# A nanobody against the transcriptional regulator YdaS

The target was the DNA-binding transcriptional regulator YdaS, a Cro superfamily protein from Hyphomicrobiales.

Target sequence: MNVVLAFALRKAGGRIALAKKLNISPQAISQWREVPVHRVLEIERITGLSRSDLRPDIYPPHDDPRSVA

Starting nanobody, numbered sequentially along the chain: QVQLVESGGGLVQAGGSLRLSCAASRSDIRILLIGWYRQAPGKQRELVADITNGGSINYADSVKGRFTIARDNAKNTAYLQMNSLKPEDTAVYYCNALAKLRRPIDLWGQGTQVTVSS

The two are predicted to dock like this:
Amino acid sequence: MNVVLAFALRKAGGRIALAKKLNISPQAISQWREVPVHRVLEIERITGLSRSDLRPDIYPPHDDPRSVA
Amino acid sequence: QVQLVESGGGLVQAGGSLRLSCAASRSDIRILLIGWYRQAPGKQRELVADITNGGSINYADSVKGRFTIARDNAKNTAYLQMNSLKPEDTAVYYCNALAKLRRPIDLWGQGTQVTVSS
Repeated sequence: MNVVLAFALRKAGGRIALAKKLNISPQAISQWREVPVHRVLEIERITGLSRSDLRPDIYPPHDDPRSVA
Repeated sequence: QVQLVESGGGLVQAGGSLRLSCAASRSDIRILLIGWYRQAPGKQRELVADITNGGSINYADSVKGRFTIARDNAKNTAYLQMNSLKPEDTAVYYCNALAKLRRPIDLWGQGTQVTVSS
């Protein structure tokens, strides 16, 4: 798993705690290498890390020339 | 290299206050989130407070209303104001940040001892 996902896991209280908050199994999270696209906004809400920091490939930062937001 | 430099710990009587500081050693990095964990002897390290670059703040329930976190993004520095300190707050306090140069990096400070005497 990448550094951002590992950091998000720790901030959420660990794998079991995040799994509870997402209503999924801890084993499902064990398969992740990065924050899944379908979980980005929910993990943003849980951790306070922005969608652009969690997945900059999906949500470009505001000052990115490709960003319209 | 990037380091987190901590200061502000020490010994204080119960009911007292301390202010912790945590500064990145470089000004050209972006701090995505910065905060403190603490660890008392024989206990697991626990989150105390953190703040994102967007200003979102989180506190542990045990410190809400007594501790205040703030950051100065221009100085890449965070501050933890600890009021109404209790003996139970005695721990080593570790600054932690998620920083970004080219890639995200998880940074830890050296730790600073906070001791609250009764």

All structures and effects on binding described here were predicted by computer, and none was measured.

## CDR2 and the target's Lys11 and Gly48

In the first step, the predicted binding outcome for p.Asn58Thr, relative to the starting nanobody, was a gain. Asn58, in the binder's CDR2 region, had only grazed the target's Lys11, whereas Thr58 formed a hydrogen bond with it. The threonine hydroxyl was probably better placed to meet the lysine, and this seems to have outweighed the loss of packing between framework Tyr37 and the target's Arg10. The variant became the template, the best design so far and the basis for further mutations.

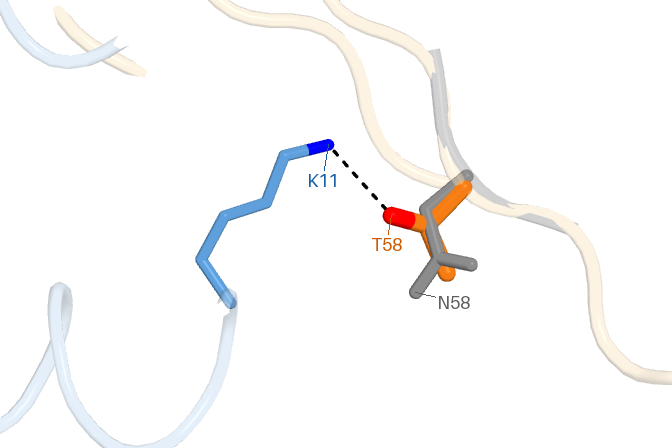
p.Asn58Thr beside the target's Lys11, with the old binder laid onto the new pose, the old side chain in gray, the new one in orange and the target in blue. Only one of the repeated predictions is pictured each time, with dashes for its possible hydrogen bonds; the text counts only contacts that most of the models share.

Binding was next modelled for p.Thr52Leu, also in CDR2, and the mutation hurt it badly. Thr52 had rested against the target's loop residues Gly48 and Leu49, but leucine kept only Gly48. The binder's Ser56 also lost its backbone hydrogen bond to Lys11, and its Leu98 shifted from the target's Val3 to Leu49. New contacts with the target's Arg10 did not compensate. Glycine lets a partner come close to the backbone, so a longer side chain here may have displaced the binder. The template kept Thr52.

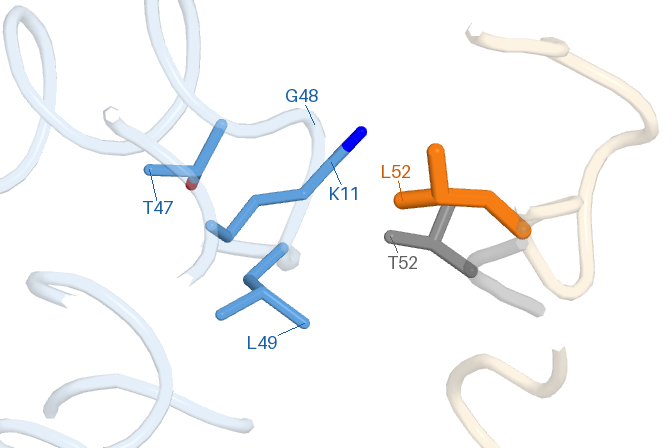
p.Thr52Leu with the target's Lys11, Thr47, Gly48 and Leu49.

## CDR3 and the target's Val3, Val4, Phe7 and Pro56

In the model, p.Pro104Val rendered the binder much less sticky toward the target. Valine touched the target's Val4 just as the CDR3 proline had, but other contacts moved. The binder's Ser56 lost its bond to Lys11, Asn96 left Phe7 and Leu98 left Val3, while packing against the target's Leu49 and a salt bridge to its Arg10 appeared. Proline restricts the backbone, so its likely contribution was to hold CDR3 in shape. The mutation was dropped.

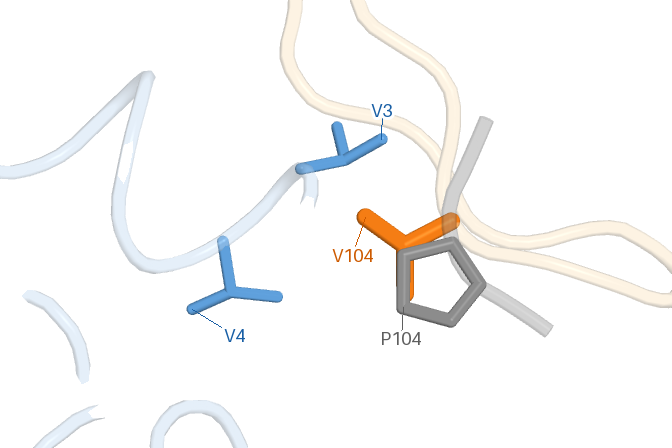
p.Pro104Val with the target's Val3 and Val4.

With p.Asp106Trp in place, the binder was predicted to underperform the template by a wide margin. Asp106, in CDR3, had lain against the target's Phe7, and in the starting design it had also formed a salt bridge with Arg10. The tryptophan variant could not be placed reliably on the target, so no new contacts could be read. Trading a small acid for a large aromatic may have crowded the site and removed a useful charge near the arginine. Asp106 stayed.

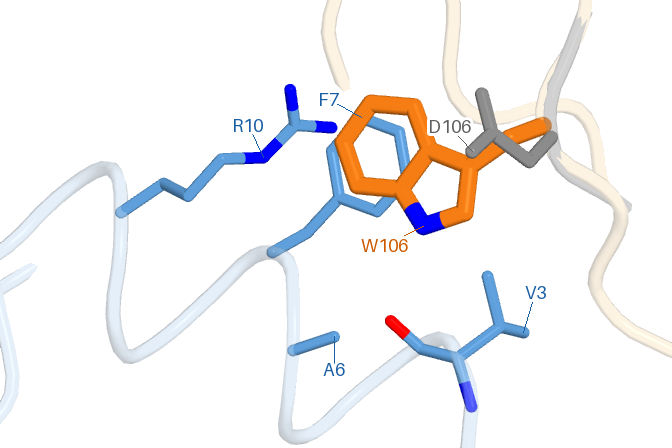
p.Asp106Trp laid onto the template's pose, with the target's Val3, Ala6, Phe7 and Arg10.

The p.Pro104Leu variant was expected to bind far more weakly than the template. Leucine reached both Val3 and Val4 of the target, where proline had touched only Val4, but the binder's Tyr37 lost a hydrogen bond to Arg10. Two hydrophobic replacements had now fared poorly despite preserving local packing, which supported the idea that proline mattered for loop shape. The template was unchanged.

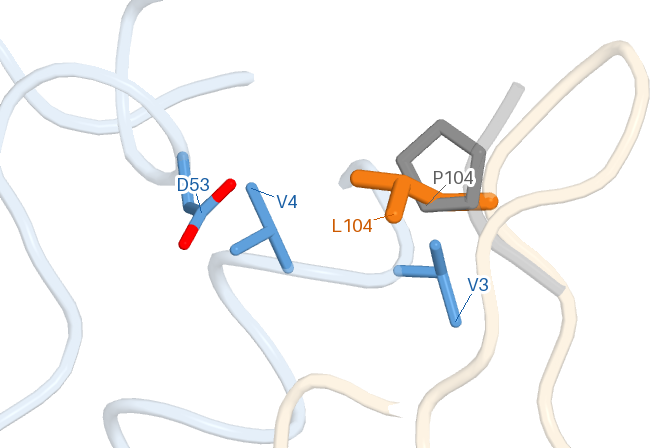
p.Pro104Leu with the target's Val3, Val4 and Asp53.

The predicted grip of the p.Lys100Ile variant was much looser than the template's. Lys100, in CDR3, had only brushed the target's Pro56, and isoleucine made no lasting contact with the target. Binder Tyr37 gained packing against Arg10, but the Ser56 bond to Lys11 and the Leu98 contact with Val3 disappeared. So faint an original contact hardly explained so large an effect, although a β-branched residue might have altered the loop. Lysine was retained.

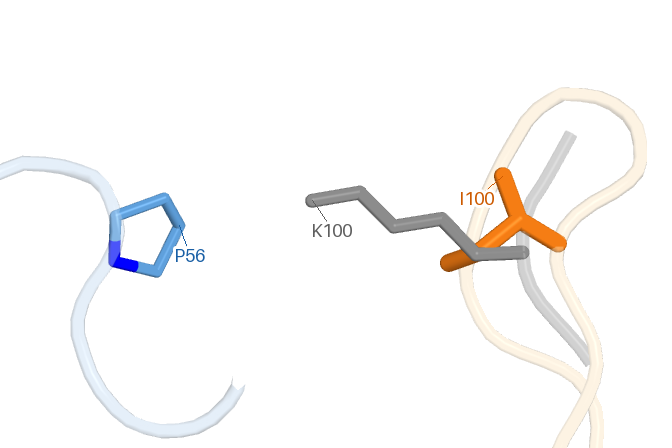
p.Lys100Ile with the target's Pro56.

## Packing around the target's Asp53, Leu49 and Phe7

For p.Leu32Tyr, in CDR1, the computed outcome against the template was a large loss. Leu32 had nestled against the target's Asp53. Although a tyrosine hydroxyl can in principle bond to an aspartate, the variant yielded no trustworthy model of the complex. The long, rigid ring may not have fitted the space that leucine occupied, and the mutation was set aside.

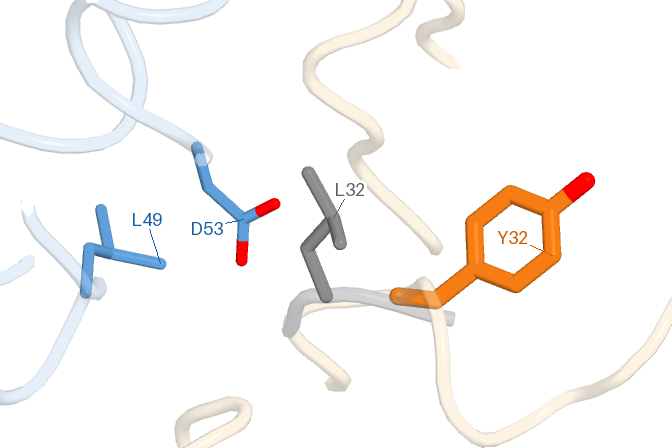
p.Leu32Tyr laid onto the template's pose, with the target's Leu49 and Asp53.

Back in CDR2, p.Thr52Ile was evaluated and hurt predicted binding, though less severely than leucine had. Isoleucine preserved threonine's contacts with the target's Gly48 and Leu49 and added one with Lys11, so the contacts alone did not explain the decline. It shares threonine's β-branch, which may be why it did less harm, but both replacements were larger and lacked the hydroxyl. The position seemed to prefer a small polar residue, and Thr52 remained.

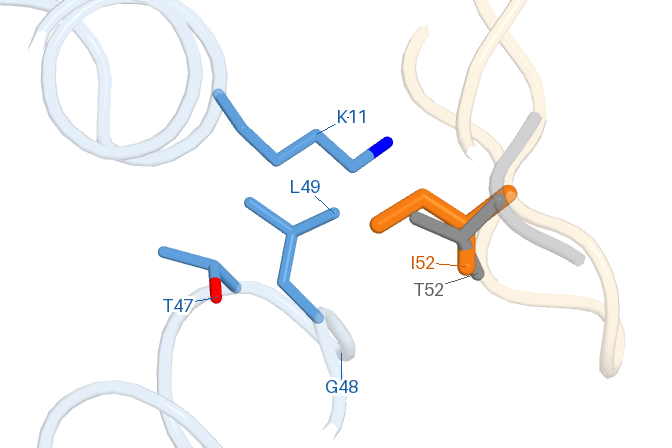
p.Thr52Ile with the target's Lys11, Thr47, Gly48 and Leu49.

The mutation p.Leu32Phe left the modelled binder far less sticky than the template. As with tyrosine, no dependable binding arrangement emerged to replace the one in which Leu32 met the target's Asp53. Phenylalanine is tyrosine without the hydroxyl, so the two results together pointed to the bulk or flat shape of the ring as the likely problem. It was not carried forward.

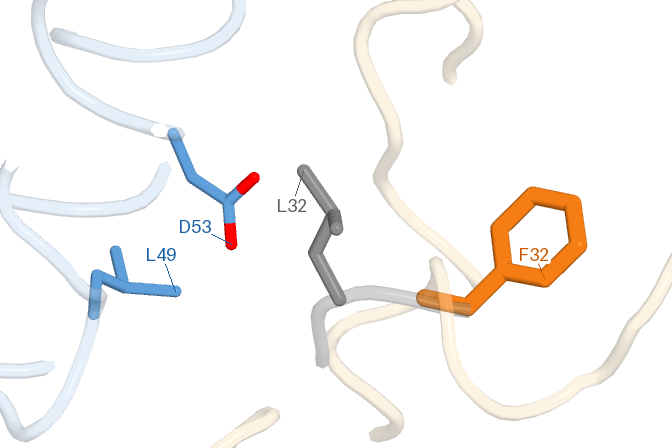
p.Leu32Phe laid onto the template's pose, with the target's Leu49 and Asp53.

Carrying p.Leu98Ser, the binder appeared in the prediction to fall far short of the template. Leu98, in CDR3, had lain across the target's Val3 and Phe7, which sit one helical turn apart and form a hydrophobic patch. With serine, the position of the binder became uncertain. A short polar side chain would cover little of that patch, so the mutation plausibly removed an anchor. Leu98 was kept.

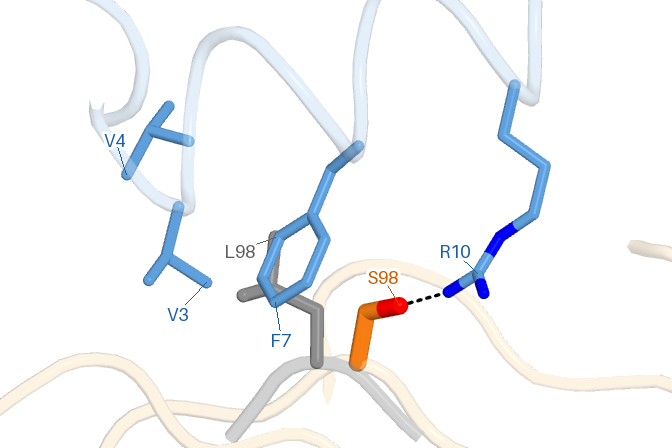
p.Leu98Ser with the target's Val3, Val4, Phe7 and Arg10.

One would also expect p.Leu98Ile, from its modelling, to bind much more weakly than the template. This variant likewise gave no reliable complex, even though isoleucine matches leucine in size and is similarly hydrophobic. It branches one carbon nearer the backbone, which changes both its reach and the backbone shapes it favors. The patch at the target's Val3 and Phe7 therefore seemed to need leucine's particular shape, and the template stood.

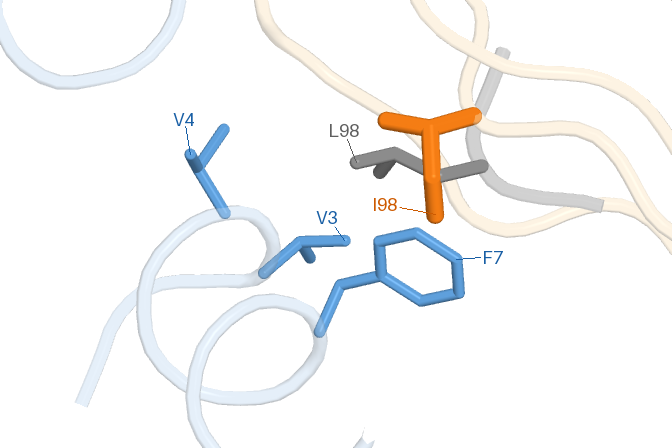
p.Leu98Ile with the target's Val3, Val4 and Phe7.

## The surroundings of the target's Lys11, Arg10 and Asp53

With p.Asp50Ser, the modelled grip on the target was looser than before. Asp50, in CDR2, had both leaned on the target's Lys11 and formed a salt bridge with it. Serine kept the contact but could not pair charges. The binder's Tyr37 and Ser56 lost their hydrogen bonds and Leu98 left Val3, while its Leu33, Tyr37 and Leu47 gained packing. That extra packing apparently could not replace the polar interactions, and Asp50 stayed.

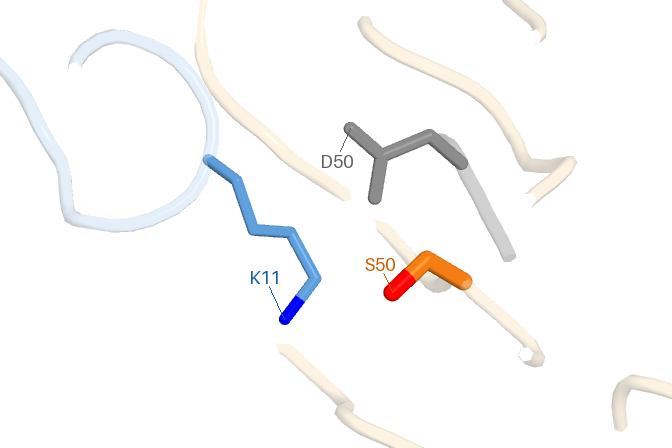
p.Asp50Ser with the target's Lys11.

The predicted outcome for p.Asp106Ile, compared with the template, was a heavy loss. Isoleucine kept aspartate's contact with the target's Phe7 and added Val3, and binder Tyr37 gained packing against Arg10. Nothing in those contacts accounted for the result. Both isoleucine and tryptophan removed a negative charge near the target's Arg10, which may have mattered even though the template showed no salt bridge there. The aspartate was retained.

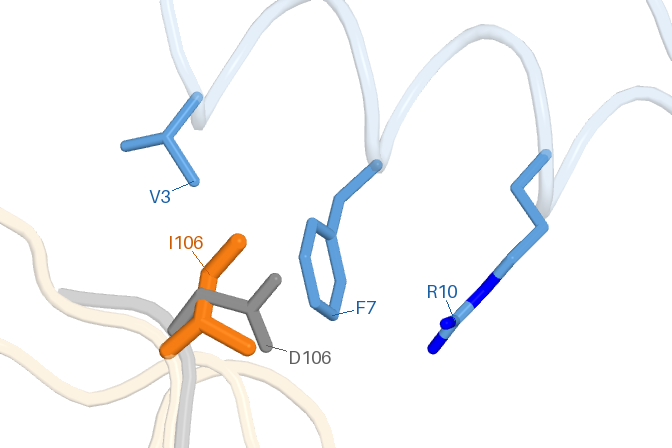
p.Asp106Ile with the target's Val3, Phe7 and Arg10.

When p.Arg30Ser was evaluated, it neither helped nor hurt predicted binding to any clear degree. Arg30, in CDR1, had formed a salt bridge with the target's Asp53, whereas serine had no stable contact with the target. Salt bridges exposed to water often contribute little, and this may have been such a case, unlike the one at binder Asp50. With no gain on offer, the template kept Arg30.

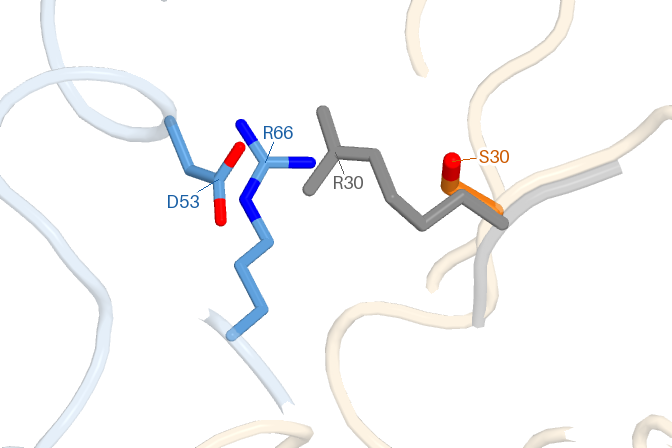
p.Arg30Ser with the target's Asp53 and Arg66.

In the calculations, p.Asp50Glu made the binder much less sticky toward the target. Glutamate preserved the charge that had paired with the target's Lys11, yet the variant could not be positioned with any certainty. It fared worse than uncharged serine, suggesting that one extra methylene was harder to accommodate than a missing charge. The site seemed to call for an acid of aspartate's length, and the template was left as it was.

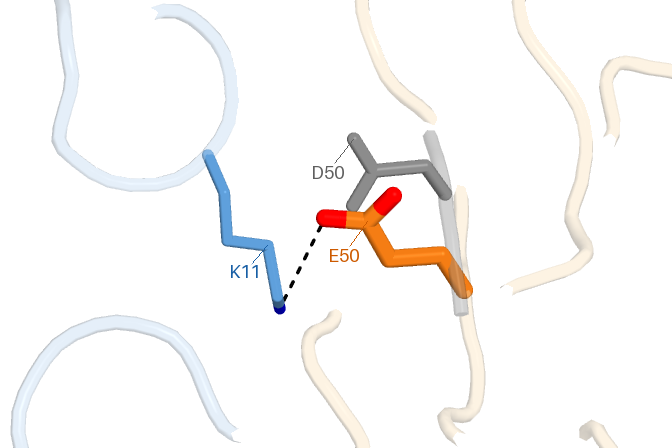
p.Asp50Glu with the target's Lys11.

With p.Leu32Ile in place, the binder was predicted to outbind the template. Isoleucine sat against the target's Asp53 as leucine had, so no new contact explained the gain. A compact, β-branched side chain may have fitted more snugly, or steadied CDR1, where the aromatic rings had seemed too bulky. The same exchange had been very costly at binder position 98, showing how much a conservative mutation depends on its surroundings. This variant became the template.

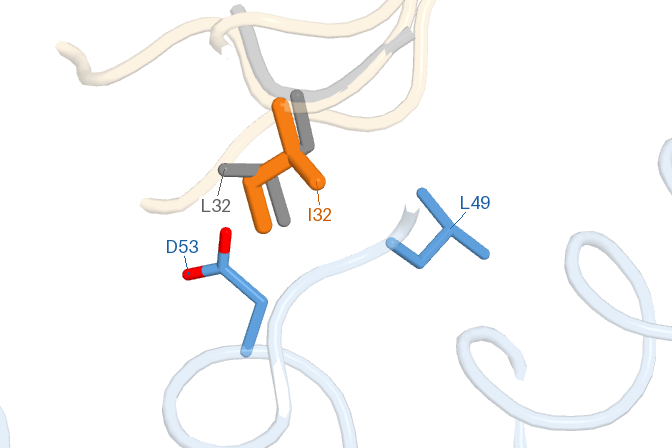
p.Leu32Ile with the target's Leu49 and Asp53.

## The interface as a whole

The best design combined p.Asn58Thr and p.Leu32Ile. It was predicted to bind far better than the starting nanobody, and its interface was modelled with confidence.

Final nanobody: QVQLVESGGGLVQAGGSLRLSCAASRSDIRIILIGWYRQAPGKQRELVADITNGGSITYADSVKGRFTIARDNAKNTAYLQMNSLKPEDTAVYYCNALAKLRRPIDLWGQGTQVTVSS

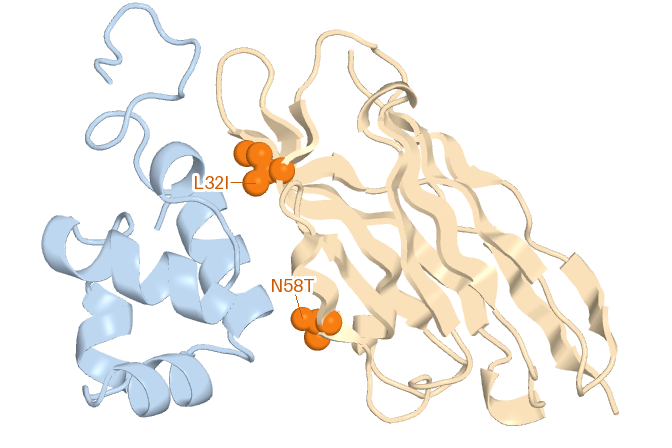
The final complex, with the target in pale blue, the binder in pale orange and the side chains changed by p.Leu32Ile and p.Asn58Thr as orange spheres.

The predictions favored a binder that covered the helical face bearing the target's Val3, Val4, Phe7, Arg10 and Lys11. Around Lys11 they favored short polar side chains, with binder Asp50 supplying the salt bridge and Thr58 a hydrogen bond, alongside the backbone bond from Ser56. On the hydrophobic patch they favored Leu98 against Val3 and Phe7, Pro104 against Val3 and Val4, and an aspartate at binder position 106 beside Phe7. Binder Leu33 covered Phe7 and Lys11, and Tyr37 and Asn96 hydrogen-bonded to Arg10, although none of those three was varied.

Against the target's Gly48, the predictions favored the small Thr52. Against its Asp53 they favored the compact, aliphatic Ile32, with binder Asn53 adding a hydrogen bond and the Arg30 salt bridge appearing dispensable. They disfavored aromatic rings at binder position 32, a longer or uncharged residue at 50, larger hydrophobic residues at 52 and 106, and every replacement tried for Leu98, Lys100 and Pro104. Added hydrophobic contact was a poor guide, and the predictions favored closely fitting side chains that left the bonds to the target's Lys11 and Arg10 intact.